Q: A tryptophan in a helix near the target's C-terminus stands out at this binding site. What is the protein, and how are designs against it judged?

The target sequence: MTVANAQTFIKRGLIDSELRARLNRASDSGEIQKILEEENMGFTPGEFDEAFHHALTDCQTTDAANQTKEFKGWWDLLFQTF

The starting binder: QVQLQESGGGLVQPGGSLRLSCAASGLIPEDNMRSWYRQAPGKERELVATTLSISGRTQYADSVKGRFTISRDNAKNTVSLQMNSLKPEDTAVYYCNLLLFLDYGIRSYWGQGTQVTVSS

The predicted pose of the binder on its target:
Amino acid sequence: MTVANAQTFIKRGLIDSELRARLNRASDSGEIQKILEEENMGFTPGEFDEAFHHALTDCQTTDAANQTKEFKGWWDLLFQTF
Amino acid sequence: QVQLQESGGGLVQPGGSLRLSCAASGLIPEDNMRSWYRQAPGKERELVATTLSISGRTQYADSVKGRFTISRDNAKNTVSLQMNSLKPEDTAVYYCNLLLFLDYGIRSYWGQGTQVTVSS
């Protein structure tokens, strides 16, 4: 459980469509957490928020910032929906 | 490229019903997430309902649970929101949203909005 794990999740989640599909198929938040821990990317909600702010501040283009925001939008819906 | 078109808004008295529809044009991958948001004057946009295509799961804002129902028609690429027992507090512009999961990243699409007004 670290901010570094959440940062890795954001970077990998943007490029790894199979990971996103696997998370979309999860039956509940417990399965989501299990998937992330199996991938060595366990984090808390607060650690995700911190990682998101780091990722956003590192963006050098409007397009990169928008994609980071859309990634967060998906994660918030997916995590909150379960 | 995807375009979203909402329909079904209007003026209704308290206790009435409306059904909103959101048709998507273009190719929609099977794995997508469809949502309804609303924004009342002077307020921030808020989530109303969401549905995830792969799992079939839905969630609702607490303020609409038991009154609103989200449903989808995959053959028509349409998502609908049945709104029953409407209250003046439901007055807002309602927006549909589509998330697509791409090889790189996630793409969000928004409709133009449809006005729902609940007033006597």

A: It is a bacterial Nif11 domain-containing protein, and the binder is a nanobody, numbered sequentially rather than by an antibody scheme. Every structure and binding outcome here is computed, not measured. That tryptophan is the target's Trp74. Each variant is compared with the parent, the best design so far.

Q: Would ordering p.Leu52Ser, p.Arg57Tyr and p.Ile106Trp together give me a better binder? In the binder's CDR2, Leu52 rests on the target's Asn24, while Arg57 hydrogen-bonds to the Ser27 backbone and touches Phe82. Ile106, in CDR3, lies against the target's Arg20, Phe71 and Trp74.

A: No, the prediction is a far worse binder. The complex cannot be placed reliably, so no single mutation can be blamed.

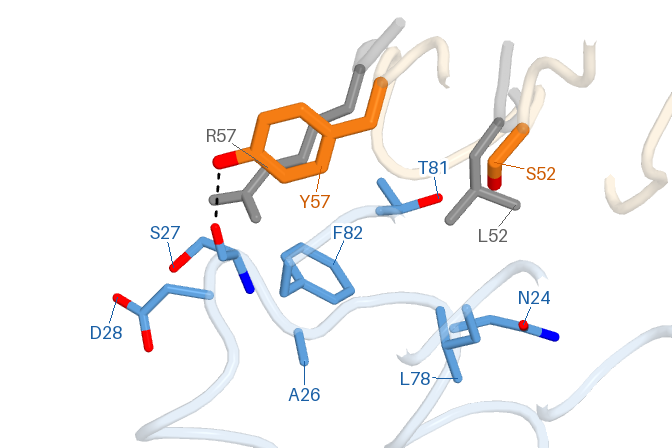
Binder mutations p.Arg57Tyr and p.Leu52Ser near the target's Asn24, Ser27 and Phe82, with old side chains gray, new ones orange and target residues blue. Here and below, any dashes link polar atoms that lie close in one sampled model; some don't hold up in repeat predictions, and the text doesn't count them.

Q: How is binding affected by p.Asp103Asn? This CDR3 aspartate only grazes the target's Leu14, Ile15, Ser17 and Arg20.

A: It isn't, really, in the prediction, and the parent stays. Asparagine is similarly peripheral, suggesting that the charge contributes little.

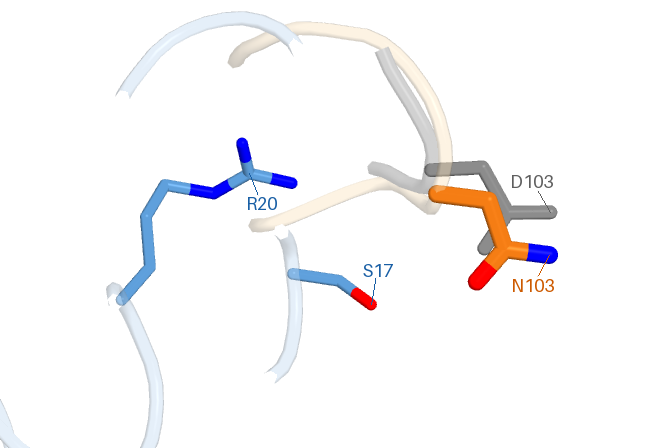
p.Asp103Asn beside the target's Ser17 and Arg20.

Q: Are p.Thr50Asn, p.Arg57Ile and p.Tyr104Leu likely to hurt the interaction? Thr50 in CDR2 brushes the target's Thr81, Arg57 bonds to its Ser27, and Tyr104 in CDR3 covers its Leu14 and Ile15.

A: Yes, they likely hurt it. Ile57 meets Thr81 and Phe82, but its side chain cannot hydrogen-bond, and Leu104 hardly reaches Leu14. Either loss could matter, and Asn50 makes only light contact.

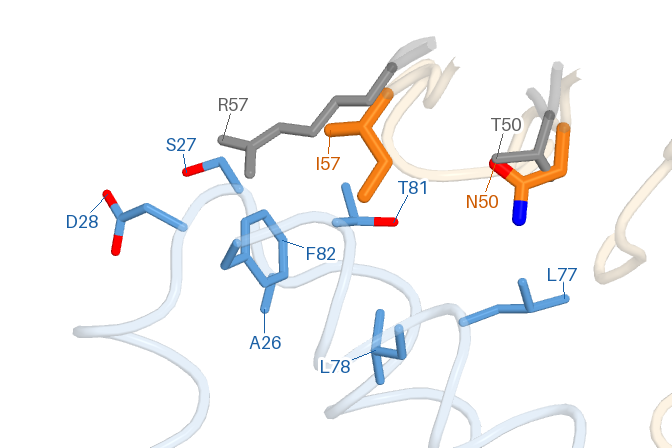
p.Arg57Ile and p.Thr50Asn near the target's Ser27, Leu77, Thr81 and Phe82.

Q: Would p.Ser35His give me a better binder? This CDR1 serine just reaches the target's Leu77.

A: No, a worse one is predicted. Histidine does press against Leu77, so the contacts don't explain the decline.

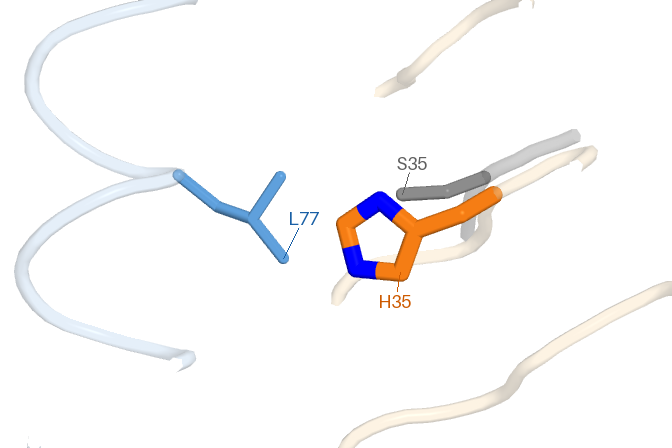
p.Ser35His beside the target's Leu77.

Q: What do p.Ile54Leu and p.Leu99Met do to binding? Ile54 in CDR2 leans on the target's Arg25, and Leu99 in CDR3 on its Trp74.

A: They improve predicted binding, and this variant becomes the parent. Leu54 spreads across Ala21, Asn24 and Arg25, while Met99 stays on Trp74. The binder's Ile106 backbone and Ser108 gain hydrogen bonds to Gln67 and Glu70, respectively. Leucine branches farther from the backbone and may fit this helix better, though methionine could share the credit.

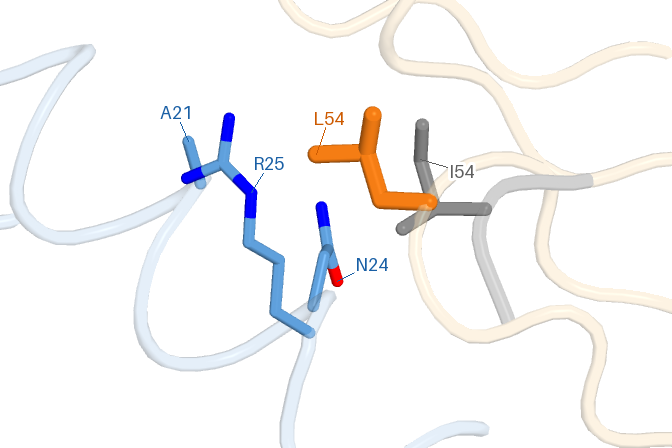
p.Ile54Leu against the target's Ala21, Asn24 and Arg25.

Q: Is p.Leu52Phe likely to hurt? In this parent, Leu52 only skims the target's Asn24 and Leu78.

A: No, it should actually help, and it is carried forward. The ring settles on Leu77 and Leu78, plausibly filling a nonpolar space that leucine leaves open in this parent. The binder's Arg57 gains a hydrogen bond to the Leu78 backbone and Asp103 one to Ser17, although Gly105 loses its bond to Leu14.

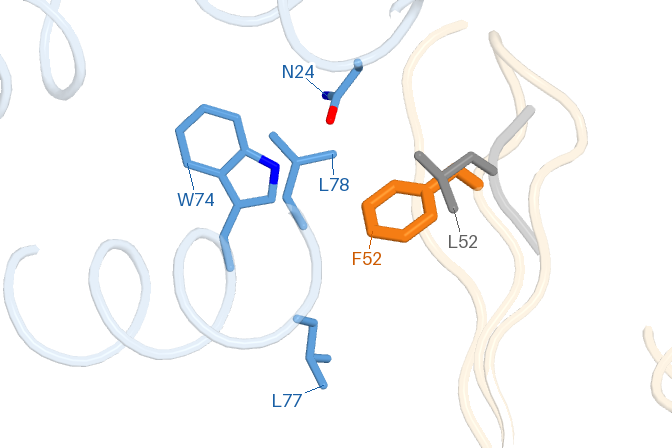
p.Leu52Phe among the target's Asn24, Trp74, Leu77 and Leu78.

Q: Would ordering p.Met99Glu with p.Phe101Leu get me a better binder? Both CDR3 residues lie on the target's Trp74, and Phe101 also meets its Asn24.

A: No, one expected to be far worse. Glu99 leaves Trp74 for Leu77, while Leu101 keeps phenylalanine's partners and adds Arg20. Burying a carboxylate on nonpolar surface is probably costly, but losing the aromatic ring may contribute.

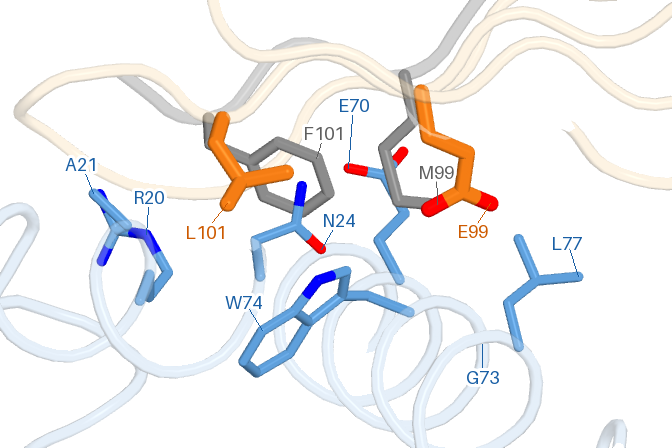
p.Phe101Leu and p.Met99Glu near the target's Arg20, Asn24, Trp74 and Leu77.

Q: How is binding affected by p.Leu54Ile, p.Arg57Asn and p.Ile106Trp? Leu54 spans the target's Ala21, Asn24 and Arg25. Arg57 touches its Ser27 and Phe82 and bonds to Leu78, while Ile106 touches its Arg20, Glu70 and Phe71 and bonds to Gln67.

A: Very negatively, by prediction. No dependable arrangement of the complex emerges, leaving no contacts to interpret.

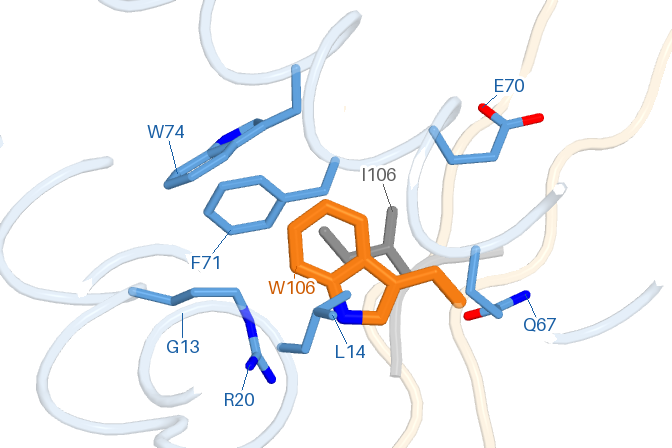
p.Ile106Trp near the target's Leu14, Arg20, Glu70 and Phe71.

Q: Is combining p.Arg57Asn, p.Asp103Asn and p.Ile106Trp likely to hurt? Arg57 and Ile106 have those same contacts, and Asp103 hydrogen-bonds to the target's Ser17.

A: Yes, it likely hurts a great deal. Trp106 adds Leu14 and Trp74 to isoleucine's partners, but Asn103 loses the Ser17 bond, and Met99 comes off Trp74. Asn57 bonds to the Ala26 backbone instead of Leu78. Arginine's reach may be what is missing, though that change is not isolated.

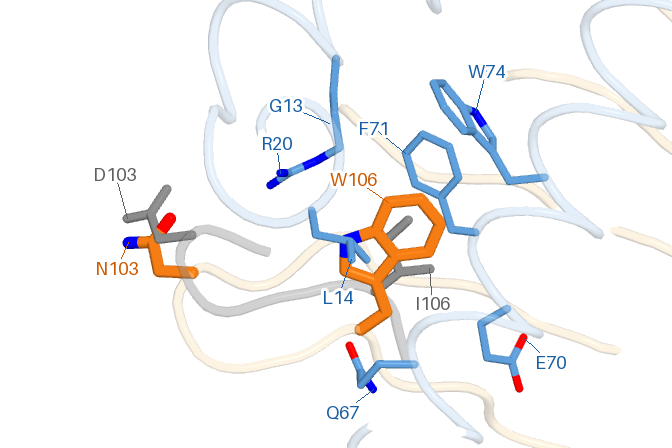
p.Ile106Trp and p.Asp103Asn, with the target's Leu14, Arg20, Phe71 and Trp74.

Q: Would p.Phe52Arg, p.Phe101Leu and p.Gly105Thr make a better binder? Phe52 sits on the target's Leu77 and Leu78, Phe101 on its Asn24 and Trp74, and Gly105 in CDR3 grazes its Leu14, Arg20 and Gln67.

A: No, the modelled binder is far worse. Arg52 hydrogen-bonds to Thr81 and the backbones of Asn24 and Ala26, but gives up Leu77. Leu101 loses Asn24, and Thr105 remains marginal. The new polar bonds apparently fail to repay the lost packing.

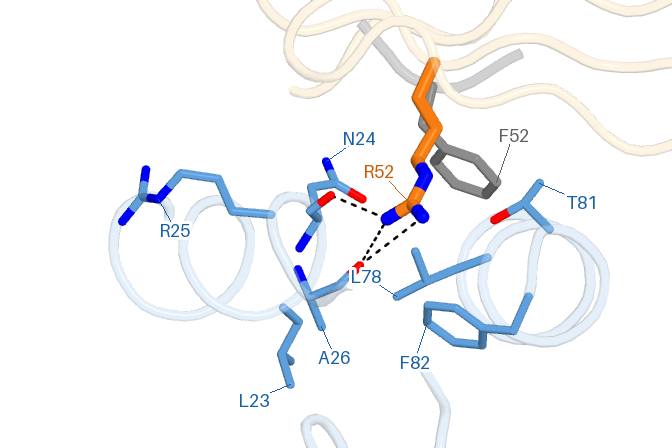
p.Phe52Arg near the target's Asn24, Ala26, Leu78 and Thr81.

Q: What does p.Leu54Gly do to binding? Leu54 covers the target's Ala21, Asn24 and Arg25.

A: It sharply weakens predicted binding. Glycine makes no lasting contact, and the binder's Asp31 and Phe52 lose packing against Asn24 and Leu77, respectively. The leucine therefore seems to steady its neighbours as well as cover the helix.

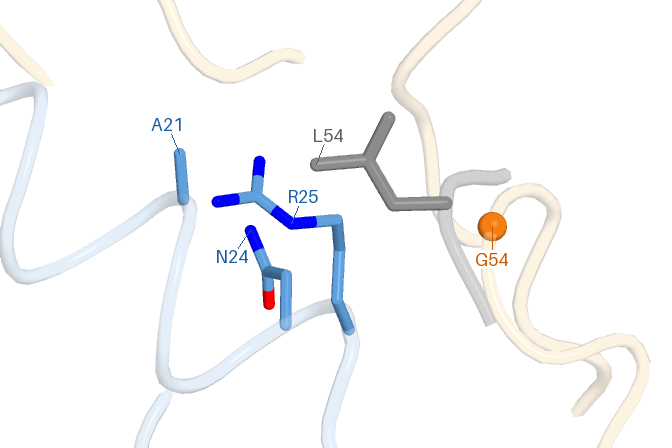
p.Leu54Gly opposite the target's Ala21, Asn24 and Arg25.

Q: Are p.Pro29Ser, p.Thr50Gly and p.Ile106Trp likely to hurt? Pro29 in CDR1 has no stable contact, Thr50 brushes the target's Leu77, and Ile106 lies on its Arg20, Glu70 and Phe71, with a backbone bond to Gln67.

A: No, they should help, and this becomes the parent. Trp106 packs against Leu14, Arg20, Gln67, Glu70 and Phe71 and hydrogen-bonds to Glu70, as suits a broad ring with an NH donor. The binder's Phe52 extends to Asn24 and Trp74. Ser29 and Gly50 add no direct packing but could alter loop shape, so the credit stays shared. The earlier Trp106 variants all replace Arg57, which may explain their poor showing.

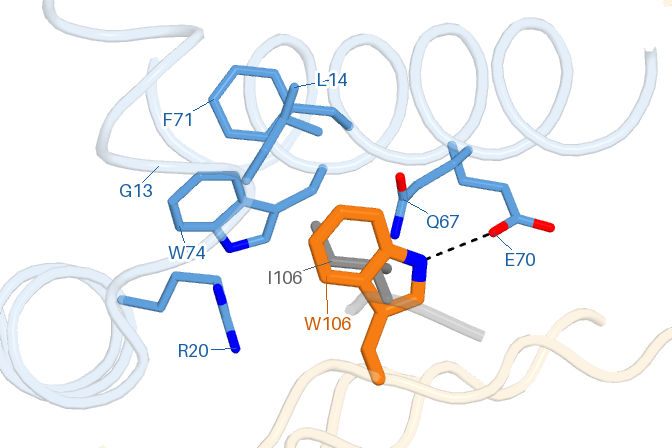
p.Ile106Trp among the target's Leu14, Arg20, Gln67, Glu70 and Phe71.

Q: Would ordering p.Phe52Leu with p.Ser108Trp give me a better binder? Phe52 now touches the target's Asn24, Trp74, Leu77 and Leu78, and Ser108 in CDR3 touches its Glu70.

A: No, an equivalent one is predicted, so the parent stays. Leu52 holds Leu77 and Leu78, perhaps the essential part of the job. Trp108 adds Gly73 without evident benefit.

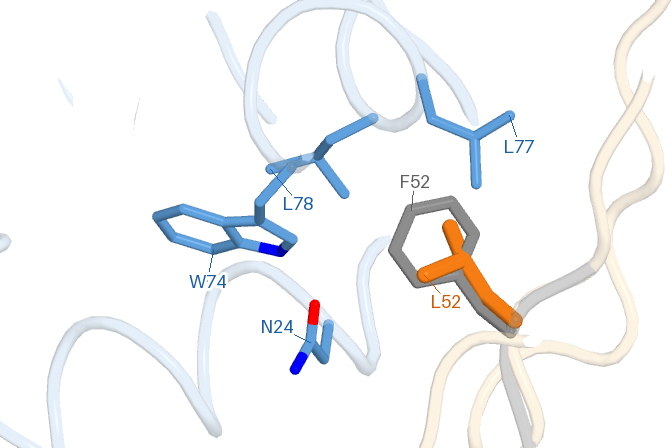
p.Phe52Leu beside the target's Asn24, Trp74, Leu77 and Leu78.

Q: How is binding affected by p.Phe52Asn and p.Gly105Glu? Phe52 has those same partners, and the Gly105 backbone hydrogen-bonds to the target's Arg20.

A: Negatively, and by a large predicted margin. Glu105 preserves that bond, but Asn52 trades all of the ring's packing for a bond to the Asn24 backbone. Uncovering the nonpolar patch is the likelier cause, although glutamate may add to it.

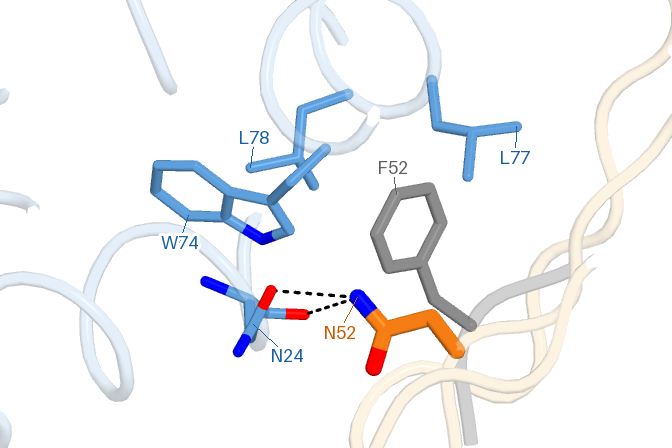
p.Phe52Asn near the target's Asn24, Trp74, Leu77 and Leu78.

Q: Are p.Gly50Asp, p.Phe52Leu and p.Leu54Val likely to hurt? Gly50 skims the target's Leu77, Phe52 covers the patch around it, and Leu54 lies on its Asn24 and Arg25.

A: Yes, they likely hurt badly. Asp50 puts a charge against Leu77, Leu52 retains only Leu77, and Val54 only Arg25. The misplaced charge and the shorter valine are both plausible causes.

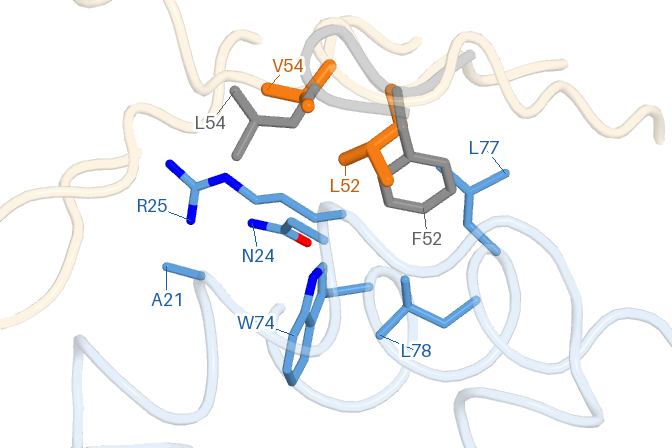
p.Phe52Leu and p.Leu54Val near the target's Asn24, Arg25, Leu77 and Leu78.

Q: Would p.Phe52Leu alone give me a better binder? It replaces the ring that touches the target's Asn24, Trp74, Leu77 and Leu78.

A: No, the prediction is an equivalent binder, and Phe52 stays. Leucine again keeps Leu77 and Leu78. Here it packs on both, whereas in the earlier parent it scarcely reaches Leu78, so the ring's advantage seems to depend on its surroundings.

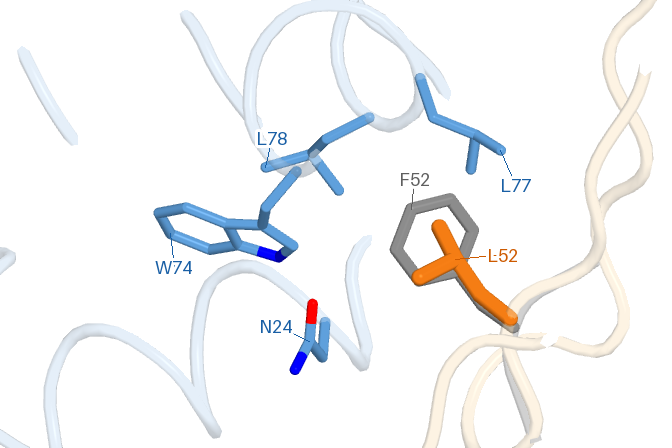
p.Phe52Leu alone, facing the target's Asn24, Trp74, Leu77 and Leu78.

Q: Which design is best overall?

A: The one carrying p.Pro29Ser, p.Thr50Gly, p.Leu52Phe, p.Ile54Leu, p.Leu99Met and p.Ile106Trp. It is predicted to bind far better than the start, with a confidently modelled interface.

Its sequence: QVQLQESGGGLVQPGGSLRLSCAASGLISEDNMRSWYRQAPGKERELVAGTFSLSGRTQYADSVKGRFTISRDNAKNTVSLQMNSLKPEDTAVYYCNLMLFLDYGWRSYWGQGTQVTVSS

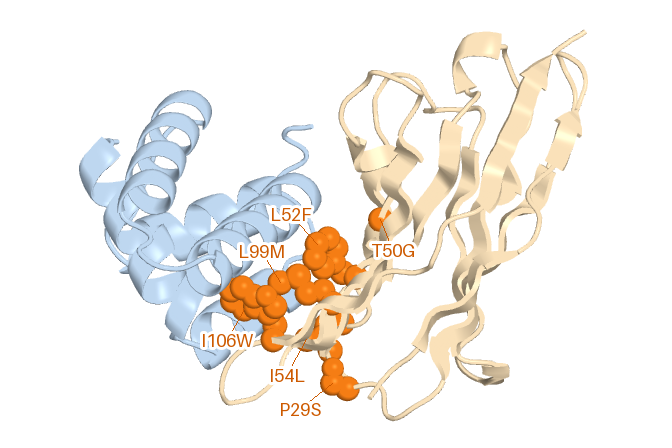
The final complex, with the target pale blue, the binder pale orange and side chains that differ from the start as orange spheres.

Q: What does this target want from a binder?

A: The predictions favor nonpolar cover for the target's Trp74, Leu77 and Leu78, supplied by the binder's Met99, Phe101 and a phenylalanine or, in the final setting, leucine at 52. They favor leucine at 54 against the target's Asn24 and Arg25. The best design also places Trp106 between the target's Leu14, Arg20, Glu70 and Phe71, and keeps Arg57 reaching Ser27 and the Leu78 backbone. Position 108 appears tolerant, as does 103 in the starting design.

They disfavor glycine at 54 and histidine at 35. Variants that replace Arg57 or Phe101, put polar residues at 52, or bring acids to 50 or 99 also fare worse, though always alongside other mutations. Extra hydrogen bonds do not appear to make up for lost nonpolar packing.